The starting design is a nanobody that sits against translation initiation factor IF-1, touching its strands and loops with all three CDRs and a little of the framework.

Target sequence: MPKDDSIEVEGTVMEPLPNAMFRVVLDNGHKVLAHISGKMRMHFIRILPGDKVKVELSPYDLTRGRITYRAK

Starting nanobody: QVKLQQSGGGLVQPGGSLRLSCAASESFSGLNLMGWYRQAPGNQRELVATILSFGGTKYADSVKGRFTISRDNAKNTVYLQMNNLEPGDTAVYYCNLRVLRSPTSQADYWGQGTQVTVSS

Predicted starting complex, target first:
């Protein structure tokens, strides 16, 4: 899946889920499941409920987003 | 069943403009994505532009600055305004709708295809 096709959206982490997934509520109120990016994992970034994040959504599979940034 | 009805294609000279439309037979309140893909003979279908139900867009590099995607949620319709058309834009254009039915389940719908031909 080409990286260039993803759409970046913003949201707030609701809760952690099994298998390193997170439930994220997007700014419009819609909920998606997302995992952290490999880069964030390599830097040991912790994701907690309430964190504001950027999520990449694939136009091919909306069921799995990718968290790429955590705002303070 | 959801139907996507496309319109607006045709033959145009280089530098010309066309507007494509795609109307869905139903409305969707959940997260959804509408978009346009194109396929020329002998090539793979490629993404042209997509737009989320709340407005986020993405364009292929080859069409940035020339094509504009928009949607009218009240009419369940997505549009593609194609300006400054080039022979390389010649393809069958397909409308696509993806709807997130649950956190783990999505439904995928395609329009019938509309020919766009750019030729002098």
């Amino acid at each position: 899946m080409p990286k260039d096709d993803s759409i970046e959206v913003e949201g707030t982490v609701m809760e952690p889920l099994p298998n390193a997934m997170f439930r994220v509520v997007l700014d419009n109120g819609h909920k998606v499941l997302a995992h952290i990016s490999g880069k964030m994992r390599m830097h040991f970034i912790r994701i907690l409920p309430g964190d504001k994040v950027k999520v990449e959504l694939s136009p091919y599979d909306l069921t799995r987003g990718r968290i790429t940034y955590r705002a303070k | 069943q959801v139907k996507l009805q496309q319109s607006g294609g045709g033959l145009v000279q280089p530098g010309g403009s066309l507007r494509l439309s795609c109307a869905a037979s139903e409305s969707f309140s959940g997260l959804n994505l509408m978009g346009w893909y194109r396929q020329a003979p002998g090539n793979q279908r490629e993404l042209v532009a997509t737009i989320l139900s709340f407005g986020g867009t993405k364009y292929a590099d080859s069409v940035k600055g020339r094509f504009t995607i928009s949607r009218d949620n009240a009419k369940n319709t997505v549009y593609l305004q194609m300006n400054n058309l080039e022979p390389g834009d010649t393809a069958v254009y397909y409308c696509n709708l993806r709807v997130l039915r649950s956190p783990t389940s999505q439904a995928d719908y395609w329009g019938q295809g509309t020919q766009v031909t750019v030729s002098s």

Both chains are numbered sequentially, without an antibody numbering scheme. The nanobody's Phe54 rests on the target's Val9, Leu26, Asn28 and His30, while its Leu47, Leu52 and Lys58 meet the target's N-terminal stretch, Asp4 to Ile7. CDR3 follows the target loop from Pro59 to Thr63, with Arg98 and Gln106 hydrogen bonding to that loop's backbone. Nothing here is measured in a laboratory: every structure and every outcome is a computational prediction. Each step changes one nanobody residue and is compared with the current lead, initially the starting design.

The first step is Thr50Tyr in CDR2, where threonine only grazes the target's Ile7 and Pro59. The modelled interface improves greatly, and the variant becomes the current lead. Tyrosine packs against both residues and hydrogen bonds to the backbone of the target's Asp5 and Ile7. Nearby, the nanobody's Lys58 leaves the target's Ile7 and moves its backbone bond from Asp4 to Ser6, while the nanobody's Leu33 and Arg98 gain contact with the target's Leu62. The ring probably fills a gap while carrying its hydroxyl within reach of the backbone.

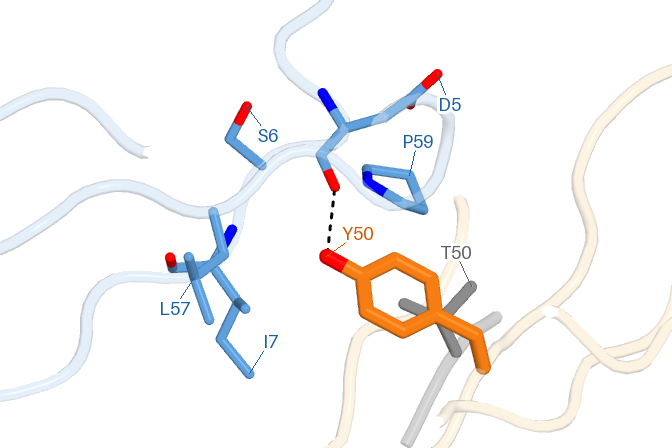
Thr50Tyr near the target's Asp5, Ile7 and Pro59, with the old side chain gray, the new one orange and target residues blue. Dashes in these pictures mark polar contacts in a single prediction; a bond that most other predictions lack is treated as absent in the text.

Leu52Phe enlarges a CDR2 side chain that lies against the target's Ile7. The substitution is predicted to be neutral and is not kept. Phenylalanine retains that contact and reaches the target's Leu57 and Leu62, but the nanobody's Gln106 loses touch with the target's Thr63. The patch seems to accept a ring without rewarding it.

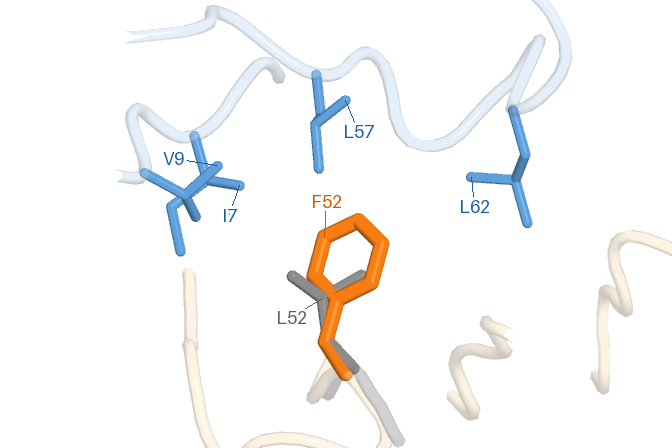
Leu52Phe with the target's Ile7, Val9, Leu57 and Leu62.

Tyr50Ile replaces the tyrosine that bonds to the target's N-terminal backbone and packs on its Ile7 and Pro59. This variant is predicted to bind far worse, so tyrosine stays. Isoleucine holds only Pro59. Shorter and lacking a hydroxyl, it cannot supply the hydrogen bonds, which likely explains much of the loss.

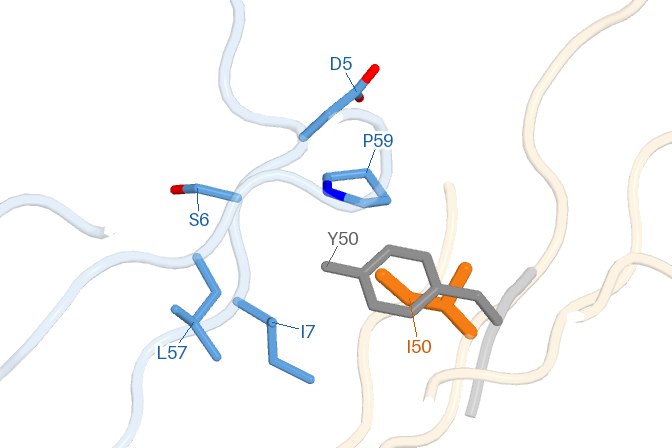
Tyr50Ile with the target's Asp5, Ser6, Ile7, Leu57 and Pro59.

In CDR1, Leu31Val shortens a side chain resting on the target's His30. The change is predicted to be deleterious and is dropped. Valine still touches His30, so the contacts offer no clear explanation. Its branch next to the backbone may suit this loop less well.

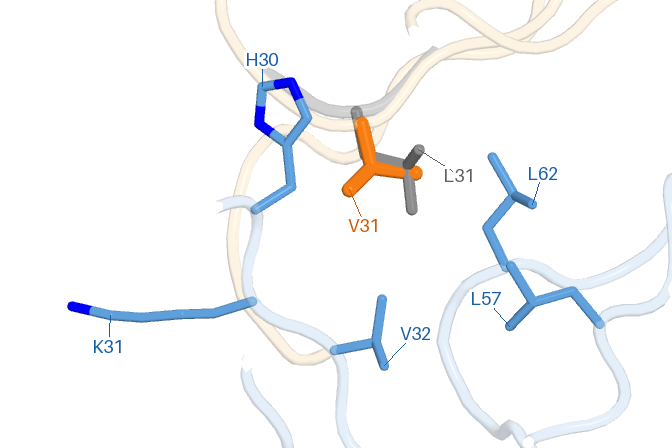
Leu31Val beside the target's His30, Lys31 and Val32.

Pro103Glu puts an acid in CDR3, where proline lies against the target's Leu33. It is predicted to boost binding, and it joins Tyr50 in the current lead. Glutamate keeps the existing contact and also packs against the target's Arg23, forming a salt bridge with it. The nanobody's Lys58 regains its bond to the target's Asp4 backbone as well. Pairing with a previously unengaged positive charge is the likeliest source of the gain.

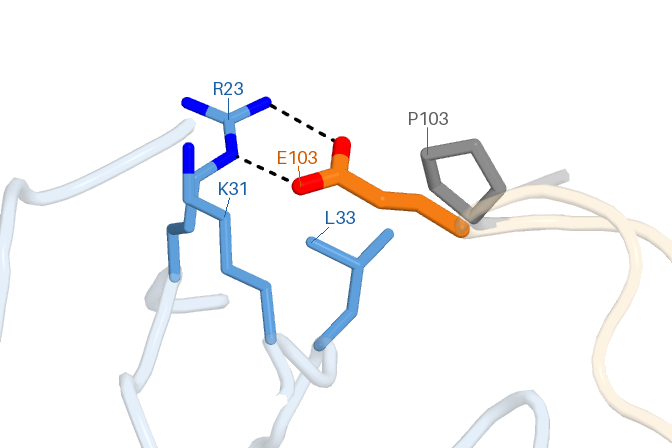
Pro103Glu with the target's Arg23, Lys31 and Leu33.

Ser53Ala removes a CDR2 hydroxyl that has only marginal contact with the target's His30. The modelled interface is about as good as before, and the lead is unchanged. Alanine is equally distant, although the nanobody's Leu31 now meets the target's Leu62. The serine hydroxyl apparently contributes little.

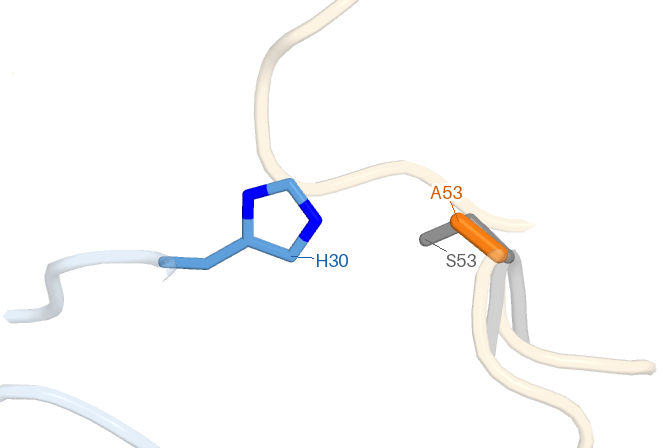
Ser53Ala near the target's His30.

Asn32Pro alters a CDR1 residue that just brushes the target's Leu62. The modelled interface deteriorates sharply, and the variant is discarded. Proline makes no stable target contact, and the nanobody's Gln106 loses its packing on the target's Asp61. With so little direct contact at stake, the cause may be proline's constraint on the loop's shape.

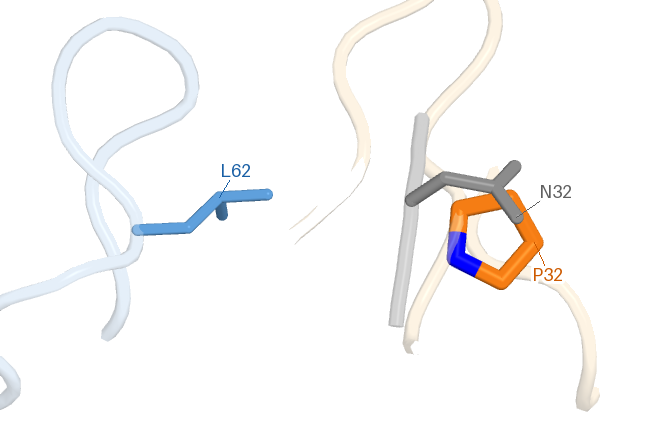
Asn32Pro near the target's Leu62.

Gln106Arg changes the CDR3 residue that bonds to the backbone of the target's Tyr60 and Leu62 and packs against its Asp61 and Thr63. It is predicted to diminish binding severely, and glutamine is retained. No reliable pose emerges, so new contacts cannot be described. A glutamine amide can both donate and accept hydrogen bonds, and the longer, charged arginine presumably cannot reproduce that fit.

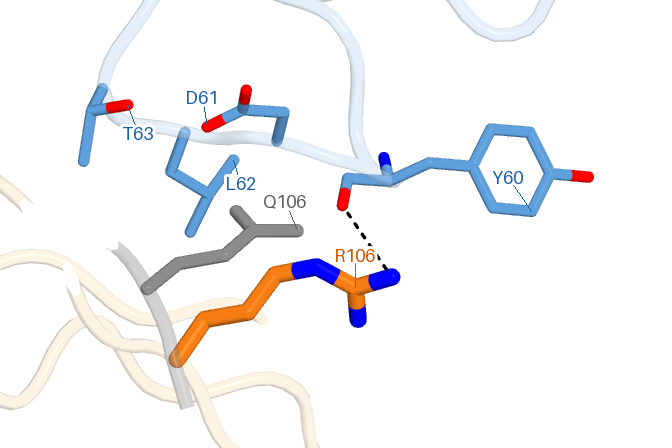
Gln106Arg with the target's Tyr60, Asp61, Leu62 and Thr63.

Leu31Pro returns to the leucine lying on the target's His30. The substitution is predicted to be strongly deleterious and is set aside. The variant's placement on the target is uncertain. Proline has less reach and no backbone NH, so it could disturb both the packing and the shape of CDR1.

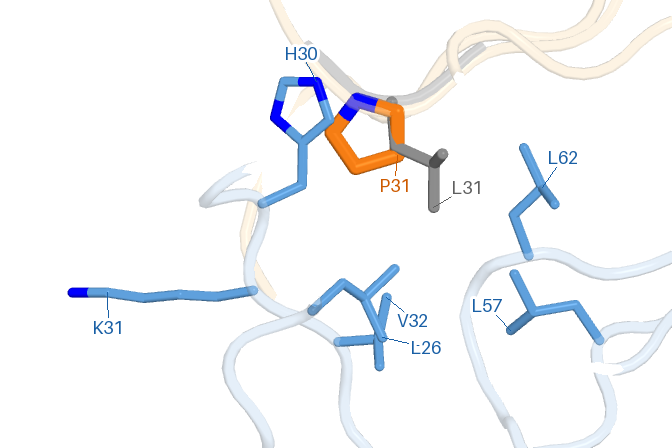
Leu31Pro overlaid on the earlier design's pose, near the target's His30, Val32 and Leu62.

Arg98Trp exchanges the CDR3 arginine that bonds to the target's Pro59 backbone and packs against its Tyr60 and Leu62. This design is predicted to bind much worse, so arginine remains. Again there is no trustworthy pose. A broad, rigid indole is probably a poor stand-in for a flexible chain with a hydrogen-bonding tip.

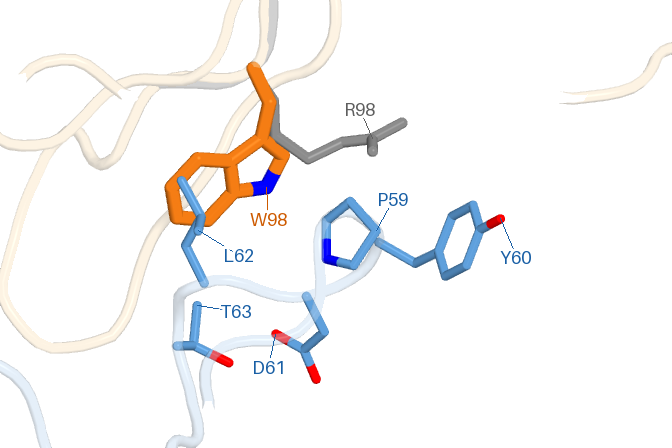
Arg98Trp overlaid on the earlier design's pose, with the target's Pro59 to Thr63.

Leu31Ile swaps the leucine against the target's His30 for its isomer. The modelled interface deteriorates, and leucine stays. Isoleucine still contacts His30, leaving the difference unexplained by contacts alone. Like valine, it branches next to the backbone, which suggests that shape matters here beyond size and hydrophobicity.

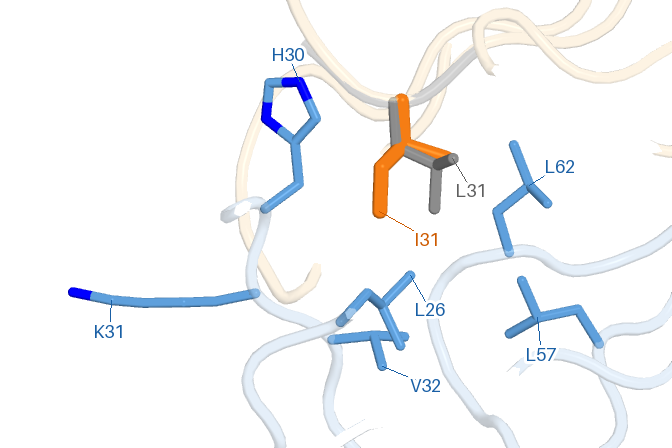
Leu31Ile among the target's Leu26, His30, Val32 and Leu62.

Leu33Phe enlarges the nanobody's CDR1 leucine, which sits on the target's Pro59 and Leu62. It is predicted to diminish binding greatly and is not adopted. The ring keeps both contacts and adds the target's Ile7, Leu57 and Ser58. However, the nanobody's Tyr37 parts from the target's Tyr60, and its Gln106 from the target's Thr63. The extra bulk may wedge the surfaces apart, so touching more residues need not mean fitting better.

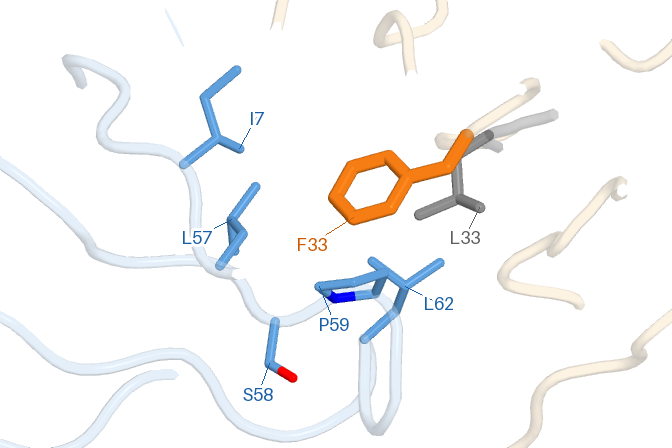
Leu33Phe with the target's Ile7, Leu57, Ser58, Pro59 and Leu62.

Tyr50Gly removes the side chain that bonds to the target's Asp5 and Ile7 backbone and covers its Pro59. The variant is predicted to bind worse and is dropped. Glycine has no lasting target contact, and the nanobody's Lys58 loses its bond to the target's Ser6. The nanobody's Leu47, Leu52 and Lys58 pick up new packing, which apparently cannot replace the ring and hydroxyl.

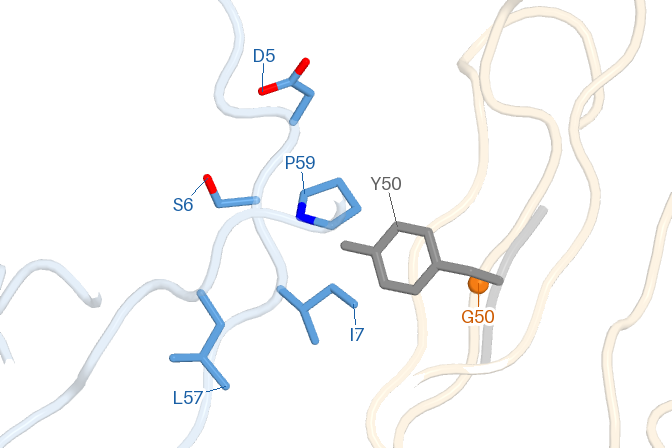
Tyr50Gly with the target's Asp5, Ser6, Ile7, Leu57 and Pro59.

Ser105Arg introduces a long cation where the CDR3 serine scarcely meets the target's Thr63. The effect is predicted to be neutral, and serine is kept. Arginine is just as peripheral and seems to find no partner for its charge.

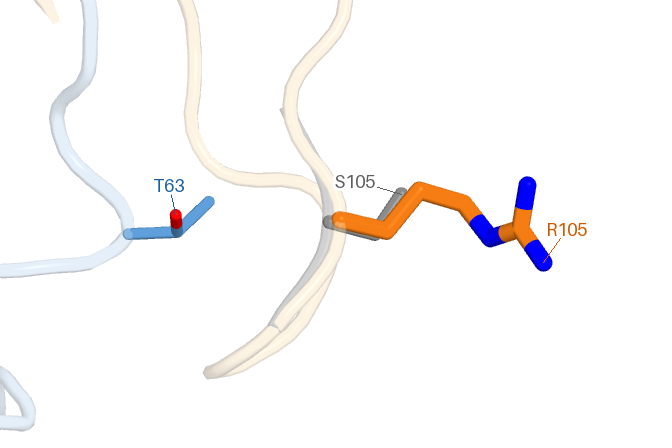
Ser105Arg near the target's Thr63.

Tyr50Ile is now made in the lead carrying Glu103, where tyrosine has the same backbone bonds and packing as before. It is predicted to be deleterious, though less severely than earlier, and the lead stands. This time isoleucine packs on both Ile7 and Pro59 of the target but forms no hydrogen bonds. Hydrophobic contact alone therefore appears insufficient.

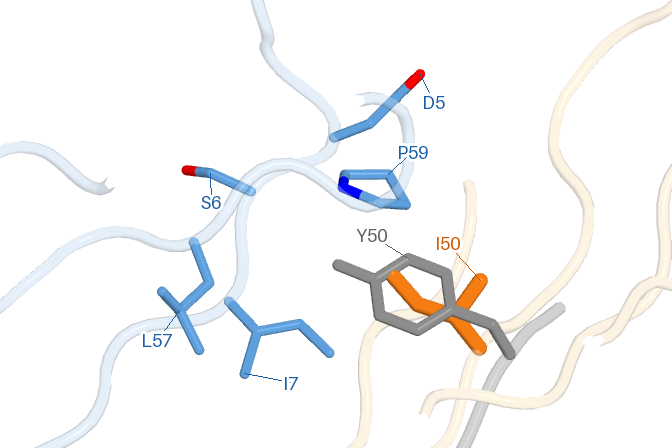
Tyr50Ile with the target's Asp5, Ile7 and Pro59.

Ser29Tyr places a ring in CDR1, where serine is at the fringe of the target's His30. Predicted binding is essentially unchanged, and the substitution is not carried forward. Tyrosine also makes only glancing contact, probably because the position lies at the rim of the interface.

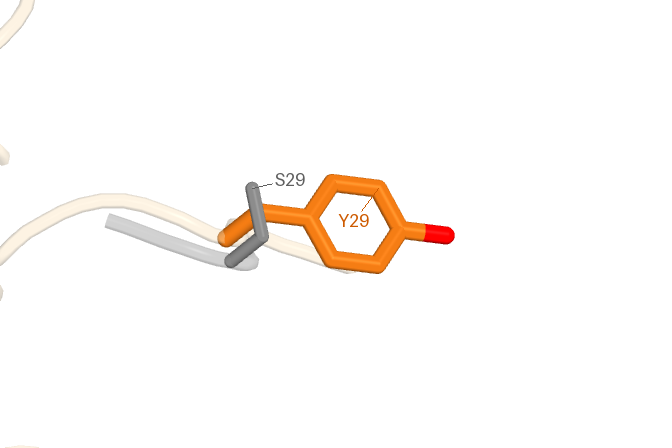
Ser29Tyr, with no target residue close enough to be drawn.

Ser53Asp brings a carboxylate to the CDR2 position that skims the target's His30. It is predicted to be beneficial and enters the current lead. Aspartate packs against the histidine and hydrogen bonds to it, and the nanobody's Leu31 gains contact with the target's Leu62. That second contact also appears with the neutral alanine substitution, so the direct pairing with histidine is the more plausible cause.

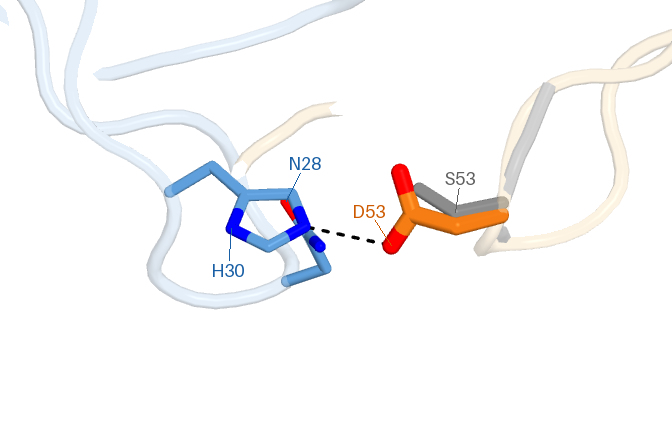
Ser53Asp with the target's Asn28 and His30.

Leu100Glu charges a CDR3 position that rests on the target's Leu62 and Thr63. The modelled interface deteriorates, so leucine is retained. Glutamate only grazes those residues and the target's Lys31, without forming a salt bridge. The nanobody's Glu103 gains a backbone hydrogen bond to the target's Arg64, but its Gln106 loses contact with the target's Thr63. Giving up hydrophobic packing for an unpaired charge is the likely cost.

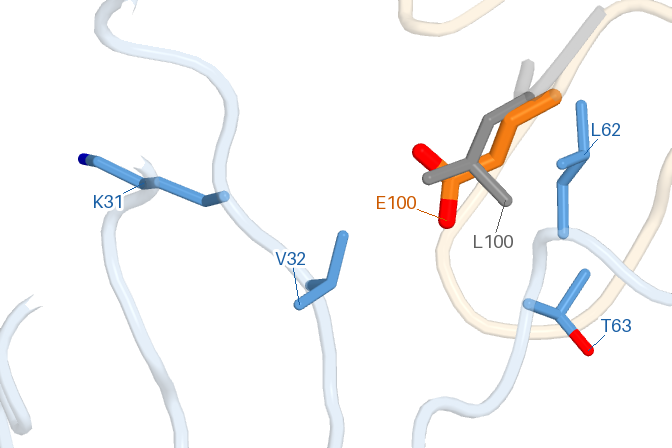
Leu100Glu with the target's Lys31, Val32, Leu62 and Thr63.

The best design overall is Thr50Tyr + Ser53Asp + Pro103Glu. It has a confidently modelled interface and is predicted to bind far better than the starting nanobody.

Final nanobody: QVKLQQSGGGLVQPGGSLRLSCAASESFSGLNLMGWYRQAPGNQRELVAYILDFGGTKYADSVKGRFTISRDNAKNTVYLQMNNLEPGDTAVYYCNLRVLRSETSQADYWGQGTQVTVSS

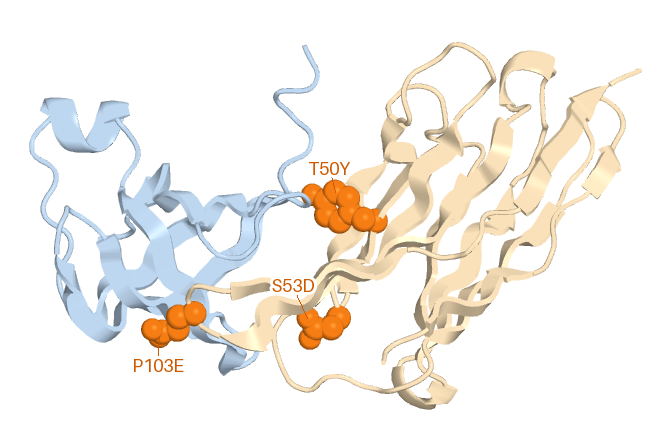
The final complex, with the target pale blue, the nanobody pale orange and the side chains that differ from the start as orange spheres.

The predictions favor a binder that pairs well-fitted packing with specific polar partners. At nanobody position 50 they favor tyrosine, which covers the target's Ile7 and Pro59 and bonds to its N-terminal backbone. They favor aspartate at 53 for the target's His30 and glutamate at 103 for its Arg23. Along the target's Pro59 to Thr63 loop, the nanobody's Arg98 and Gln106 supply backbone hydrogen bonds, and leucines at 31, 33 and 100 supply the packing. The nanobody's Phe54 and Lys58 also contribute contacts, though neither is varied here.

Enlarging nanobody positions 29, 52 or 105 brings no predicted gain with the residues tried. The predictions argue against proline at 31 or 32, valine or isoleucine at 31, phenylalanine at 33, an acid at 100, and giving up the hydrogen-bonding side chains at 50, 98 and 106.